Redesigning a minibinder against a Pseudoalteromonas DUF4303 protein

Our target is a DUF4303 domain-containing protein from Pseudoalteromonas.

Target sequence: MSDLIDFDKLKSLVKDAVKTTFTNLQRIHQPDELLGYALCTDDSVMTLYHVAMTQQWLSQDDNTEFEFSPVEWDLSDRDVHFKGVATLLAARLELEDAKLYENYLEEIINPTFKAFVLALLELRQEGVFAKNVFLSVLSADPSEHMLELESAANRKLNSAELLNRFNDWHARFG

Starting minibinder: RKTREEKVEIYRERLEEIKKENPELFKYFESIDELVEIFKEREPRGVLPLDSLAILVKFKSKLRR

In silico complex, binder last:
Amino acid sequence: MSDLIDFDKLKSLVKDAVKTTFTNLQRIHQPDELLGYALCTDDSVMTLYHVAMTQQWLSQDDNTEFEFSPVEWDLSDRDVHFKGVATLLAARLELEDAKLYENYLEEIINPTFKAFVLALLELRQEGVFAKNVFLSVLSADPSEHMLELESAANRKLNSAELLNRFNDWHARFG
Amino acid sequence: RKTREEKVEIYRERLEEIKKENPELFKYFESIDELVEIFKEREPRGVLPLDSLAILVKFKSKLRR
């Protein structure tokens, strides 16, 4: 049992933040359609923020190549909804010792990233996201390991149809 | 899509802003440019929001103590 962070609480807080922000963005931007929602973190998994993308934004000539590039998306709701998540993640700054740094990948990075992915997956299973909404969890400054985690998340979160579109996109723009 | 040079300049600007408000966090780094290099080392695809970047500066500063 890890003493560093309550991953079940973390997942719950992320689910609440995601549901609130996604729902707000849907309401605010009608009749435009949300086509993407992603959670962005760093390679130490100490932060979390969200970005989204709409059909109208994607339809502009300068944006057509960014359908599956969340770091290029610029739509978000208020970051205050992620404040509880930020507080829980930041609590790790108070617990640092030699044991933490020796096992950081296995005890912090992997299970924290997993909690972000499970939060999105559960919301998709609950019907929060339309089937055509691309979901992702990624790092803005990824290590090779973080890229592997991102790839696995995209496969877990999205339908075969969306993944085929992602693969076609990657062949053209990747 | 932002160029590498544009991303570097945004990071420098944001780090200067964080330093202005939190100079103590920067005493373990040689310069703002050192932090810019750290944040772009891993093929950065985007630019972190200001508050997220501030948290990471605090984390990296603590690692250097």

Every structure you meet here, and every gain, loss or lack of change, is a computed estimate rather than a measurement.

We begin with two replacements in a binder loop, R45I and P49F, which together are predicted to impair binding. Both make the loop more hydrophobic, but neither this variant nor the starting design can be placed reliably on the target, so contacts offer no explanation. The starting design remains our best so far, the incumbent.

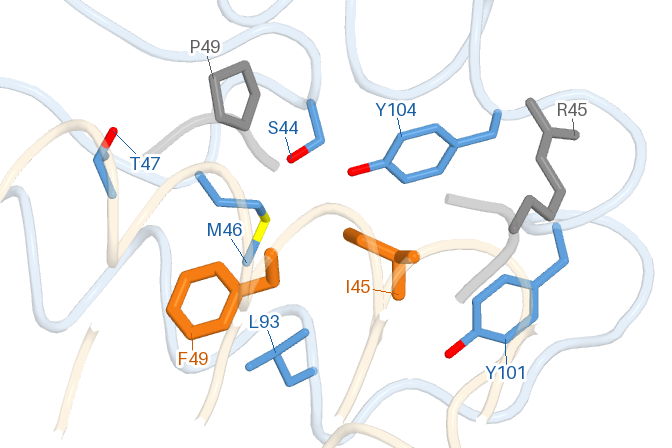
R45I and P49F near target M46, T47 and L93, with old side chains in gray, new ones in orange and target residues in blue. Here and below, any dashes link polar atoms that lie close in one sampled model; the text follows the consensus of the predictions, so the two can differ.

Next come E43R and L48I, in the same loop, and predicted binding stays about the same. The binder's I48 rests against target A140, while its R43 finds no lasting partner. We keep neither replacement.

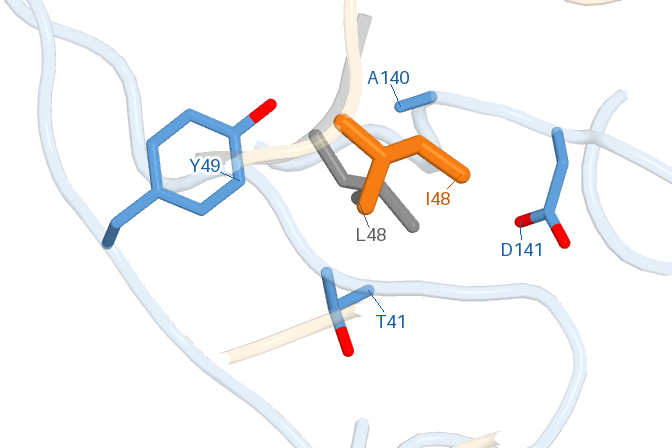
L48I with target T41, Y49, A140 and D141.

D51E, in the binder's fourth helix, leaves the predicted stability of the complex essentially unchanged. The side chain keeps its charge and grows by one methylene, and the binder's placement is still uncertain. The incumbent stays.

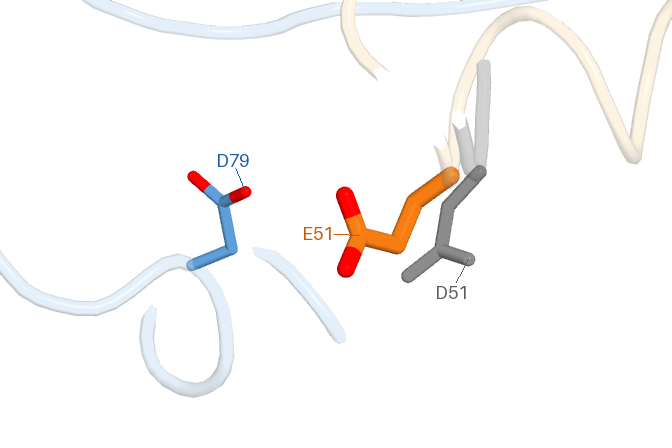
D51E with target D79.

Now we pair L48F with D51E, and the variant is a far better predicted binder. From the binder's loop, F48 lies against target D42, A140 and D141, whereas E51 makes no consistent contact. Since D51E alone changed little, the phenylalanine is the likelier cause, though the two may cooperate. Its broad ring may cover this surface in a way that leucine and isoleucine cannot. Both replacements go forward.

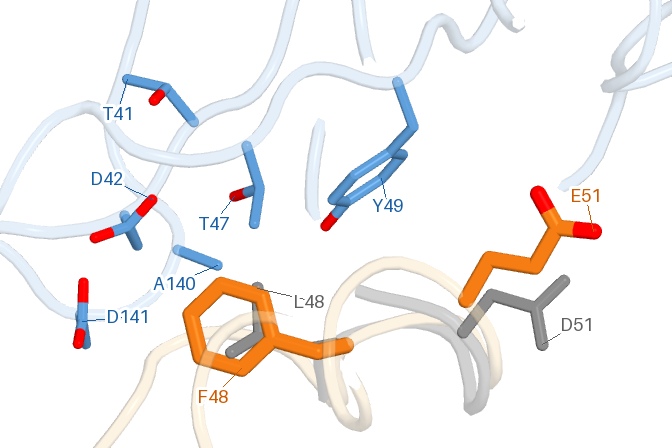
L48F and D51E with target D42, Y49, A140 and D141.

To that design we add K40M in the third helix and E43Y in the loop, a pair predicted to stabilize the complex. M40, like the lysine before it, has no steady partner. Position 43 had none either, but the tyrosine hydrogen bonds to target D43 and packs against D43, A140 and D141. Nearby, binder P44, R45 and F48 gain contacts with target P142, A140 and Y49, respectively. Trading an acid for a polar ring plausibly suits this acidic patch, although this variant cannot separate the two replacements. It becomes the incumbent.

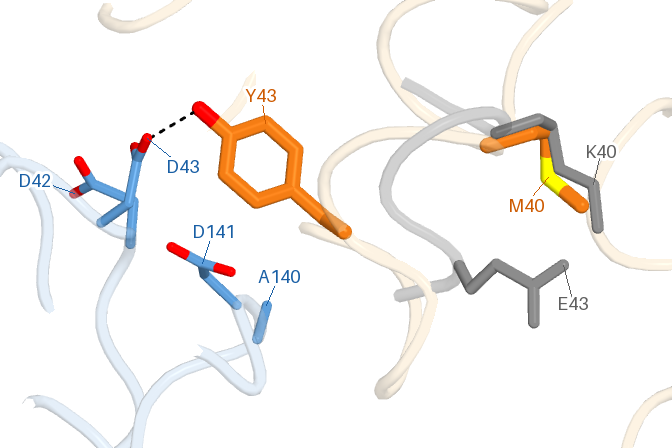
E43Y and K40M with target D42, D43, A140 and D141.

R45M in the loop, together with K62H in the fourth helix, is predicted to impair binding severely. In the incumbent, R45 touches target V71, A140 and P142, hydrogen bonds to the backbone of S139, pairs its own backbone with that of A140, and forms a salt bridge with E150. Binder K62 contacts target L93 and pairs with E96. The variant has no dependable placement, perhaps because it gives up both salt bridges, and we discard it.

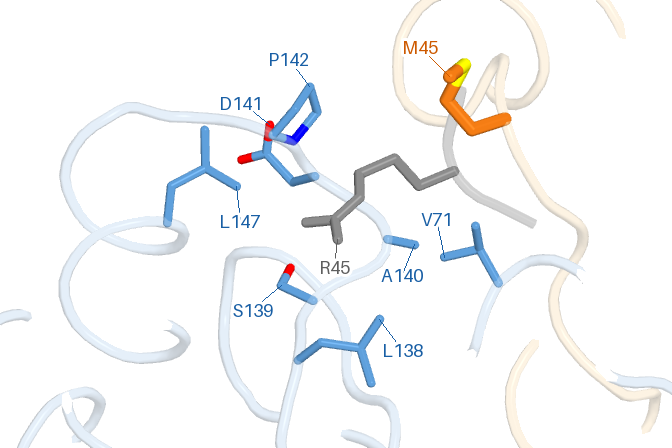
R45M with target V71, S139, A140 and P142.

Near the binder's N terminus, K2E gives a much poorer predicted binder. The lysine forms a salt bridge with target D74, while the glutamate holds on to nothing, and binder R45 also loses its hydrogen bond to target S139. Reversing the charge probably turns attraction into repulsion. K2 stays.

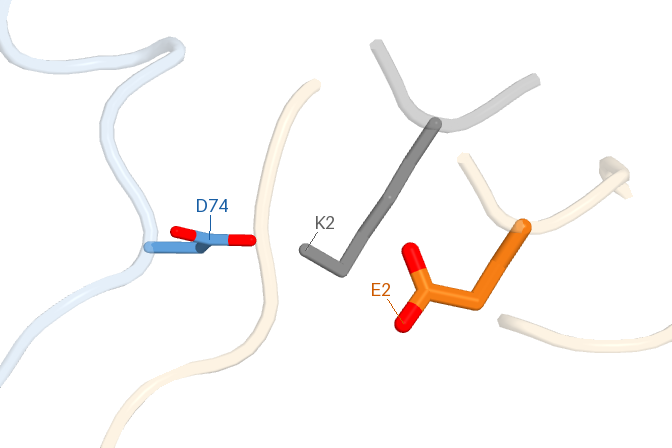
K2E with target D74.

Back in the loop, Y43I is predicted to destabilize the complex. Isoleucine only grazes target P142, giving up the hydrogen bond to D43 and the ring's packing. The contacts that binder P44, R45 and F48 gained when the tyrosine arrived disappear too, which suggests that it helps seat the whole loop. We retain Y43.

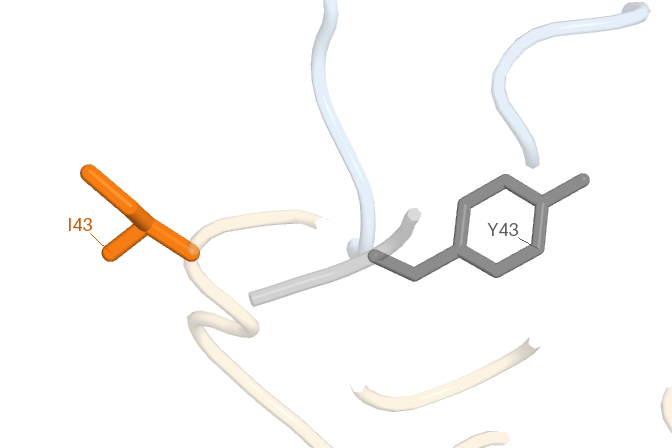
Y43I, with no target residue near enough to be drawn.

What about K60L, in the fourth helix? It is predicted to improve binding. Neither side chain has a steady contact with the target, so the effect appears indirect. Binder I55 and L56 now reach target M46, and a close approach between binder E51 and target D79, both negative, is relieved in this model. Leucine may adjust how the helix sits, and we carry it forward.

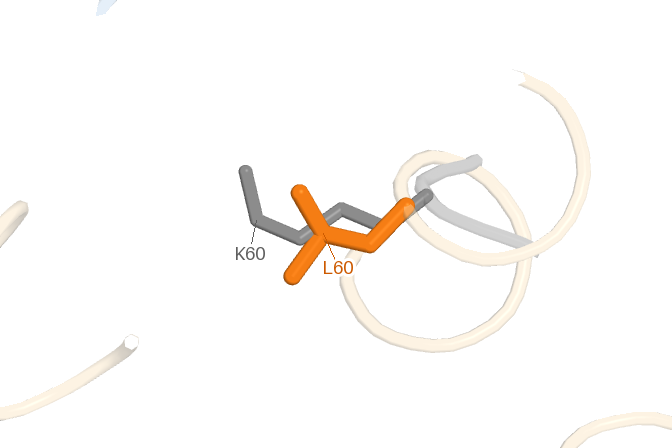
K60L, with no target residue within drawing range.

The replacement R45K is predicted to destabilize the complex greatly. Of the arginine's contacts, lysine keeps only the one with target V71, and binder L56 also loses target M46. Positive charge alone seems insufficient: the longer reach and flat guanidinium group of arginine may be needed to engage target S139 and E150 together. The incumbent stands.

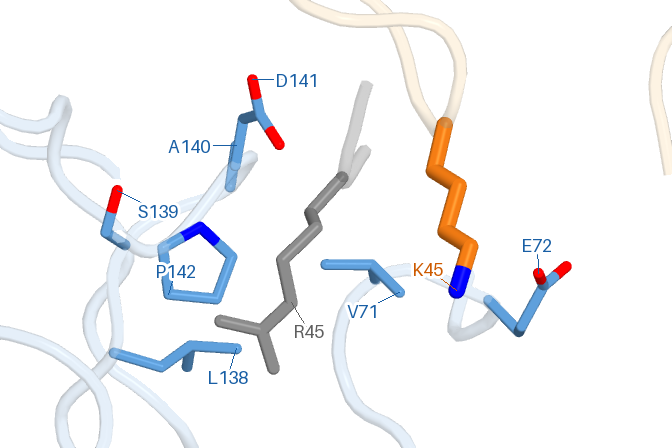
R45K with target V71, S139, A140 and P142.

Now we combine R1W at the N terminus with F59K in the fourth helix, and obtain a better predicted binder. W1 keeps the arginine's packing against target F66 and E72, adds D62, and uses its backbone to hydrogen bond with D74 and the backbone of E72. K59 keeps the phenylalanine's contacts with target M46 and L93, adding a salt bridge to D43 and a hydrogen bond to S44. Lysine seems suited to this border, with a hydrocarbon stem for the nonpolar side and a charged tip for the polar one. We cannot divide the credit, and both enter the incumbent.

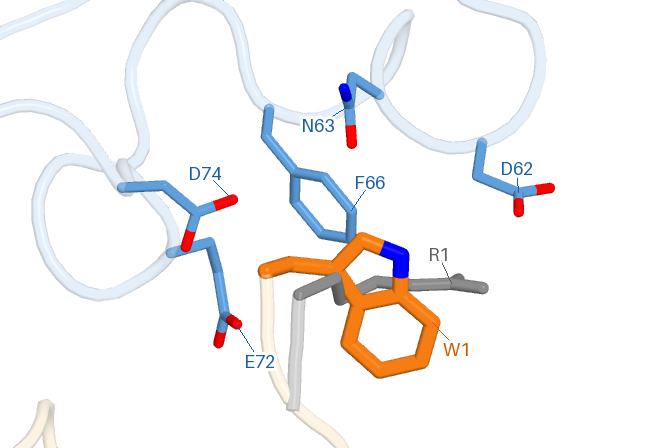
R1W with target D62, N63, F66, E72 and D74.

We try R45K on this new background, and it is again predicted to impair binding sharply. This time the binder cannot be positioned with any confidence. The added contacts elsewhere apparently do not make up for the arginine's network, so R45 remains.

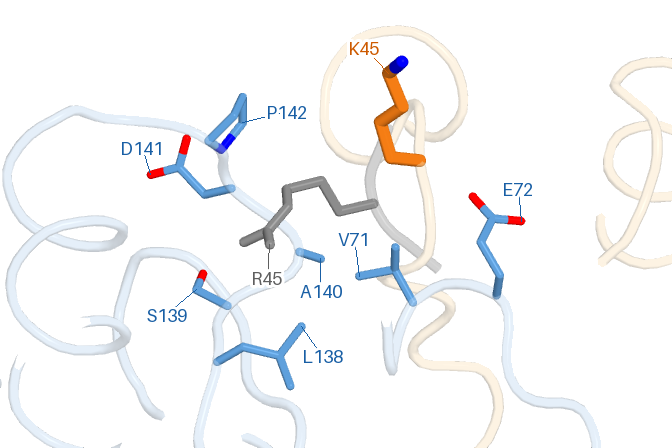
R45K with target V71, E72 and L138 through P142.

With V47P in the loop and K59N in the fourth helix, we get a far poorer predicted binder. Binder V47 makes a backbone hydrogen bond to target Y49, but proline, which has no amide hydrogen and restricts the backbone, only brushes that residue. N59 still touches target M46 and L93 but loses D43 and S44. The binder's N terminus also sheds its polar bonds to target E72 and D74. Either replacement could be responsible, and both are dropped.

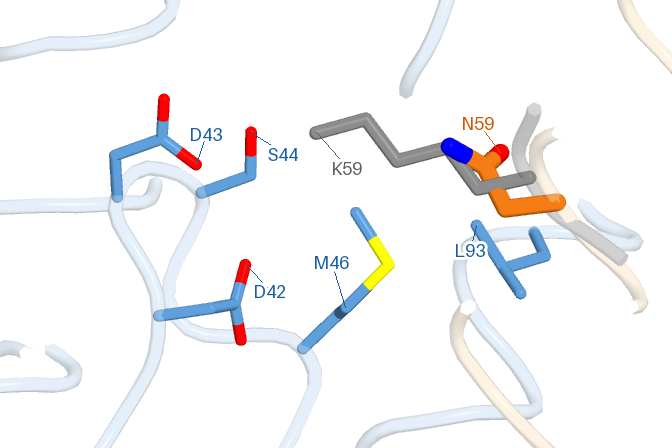
K59N with target D43, S44, M46 and L93.

W1K and Y43E together are predicted to destabilize the complex strongly. K1 still packs against target F66 and E72, but without the D62 contact or the backbone hydrogen bonds, and binder K2 loses its salt bridge. E43 makes no stable contact, plausibly because the target's aspartates repel it. A few new contacts elsewhere, including binder R42 to the backbone of target D141, do not compensate. We keep the incumbent.

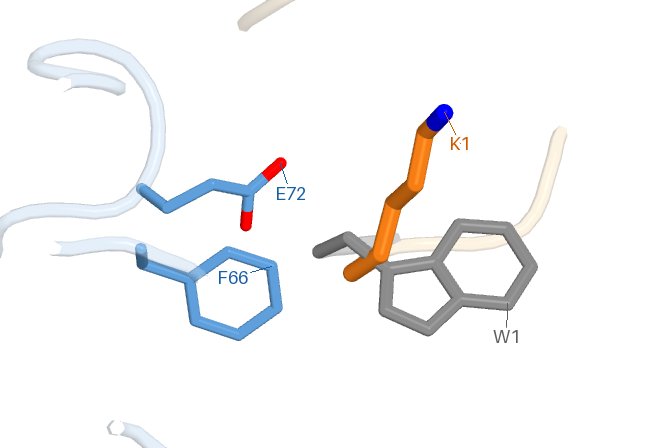
W1K with target F66 and E72.

Next, R45W in the loop comes with K58I in the fourth helix, and the result is a much poorer predicted binder. Tryptophan retains only target V71 from the arginine's network. I58 stays against target L93 but cannot form the lysine's salt bridge with E94. Binder W1 also trades target E72 and D74 for a hydrogen bond to N63. Both lost charges may matter, and neither replacement is kept.

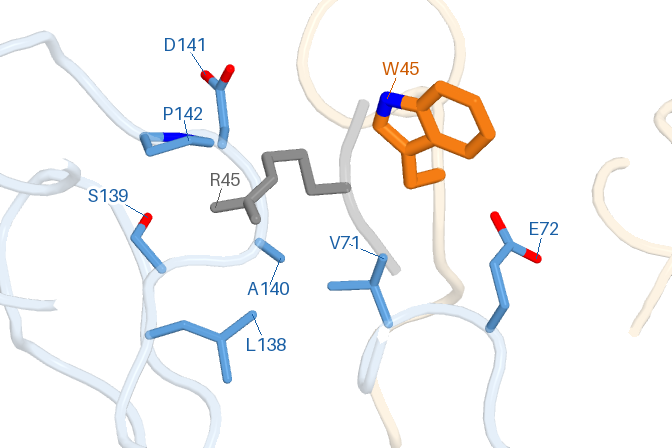
R45W with target V71, S139, A140 and P142.

S52Y, in the fourth helix, is predicted to impair binding by a wide margin. The serine sits against target T47, and with tyrosine there the model finds no convincing arrangement. A reasonable inference is that the ring has no room, so we stay with serine.

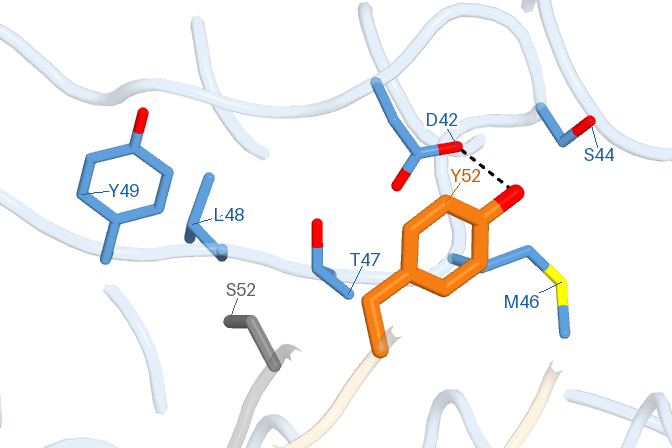
S52Y with target D42, M46, T47 and Y49.

Combining S52Y with I55W, one helical turn along, is also predicted to destabilize the complex heavily. In the incumbent, I55 nestles among target M46, T47 and A90, while the variant has no reliable placement. Crowding is plausible, but S52Y is so damaging alone that we learn little about the tryptophan. The incumbent is unchanged.

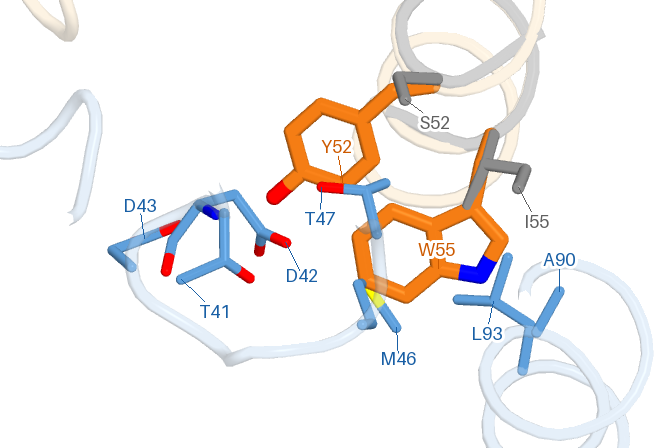
I55W and S52Y with target M46, T47, A90 and L93.

The best design overall therefore carries R1W, K40M, E43Y, L48F, D51E, F59K and K60L. It is a far better predicted binder than the start, and its interface is modelled with confidence.

Final sequence: WKTREEKVEIYRERLEEIKKENPELFKYFESIDELVEIFMERYPRGVFPLESLAILVKKLSKLRR

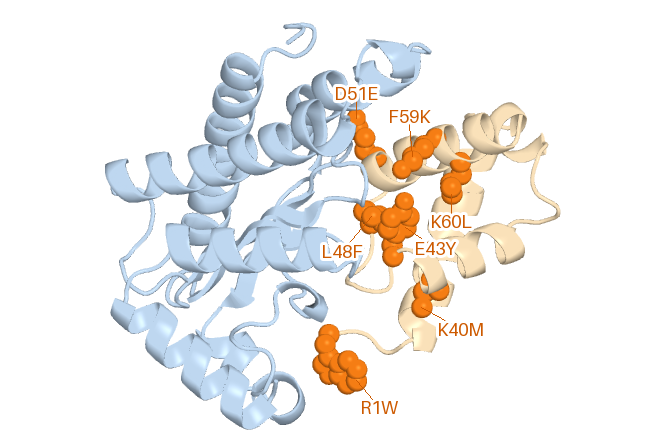
The whole final complex, with the target pale blue, the binder pale orange and the side chains that differ from the start as orange spheres.

So what does this target want? The predictions favor a binder loop fitted against the target's S139 to P142 stretch. That means arginine at binder position 45, reaching target E150, with aromatic rings on either side: tyrosine at 43 to hydrogen bond with target D43, and phenylalanine at 48 to lie against target D42, Y49 and A140.

Along the binder's fourth helix, they favor a small residue at 52 and aliphatic side chains at 55 and 56 against target M46 and T47. Lysines at 58 and 59 combine packing with salt bridges, and leucine at 60 seems to help indirectly. At the N terminus, the preferred design has tryptophan against target F66 and E72, and lysine at position 2 beside target D74. The evidence for binder positions 1, 55, 56, 58 and 59 is softer, since none was changed alone.

The predictions argue against replacing binder R45, even with lysine, against a bulky ring at 52, and against acids facing the target's aspartates. More tentatively, they discourage proline at 47 and the removal of lysines that pair with this acidic surface.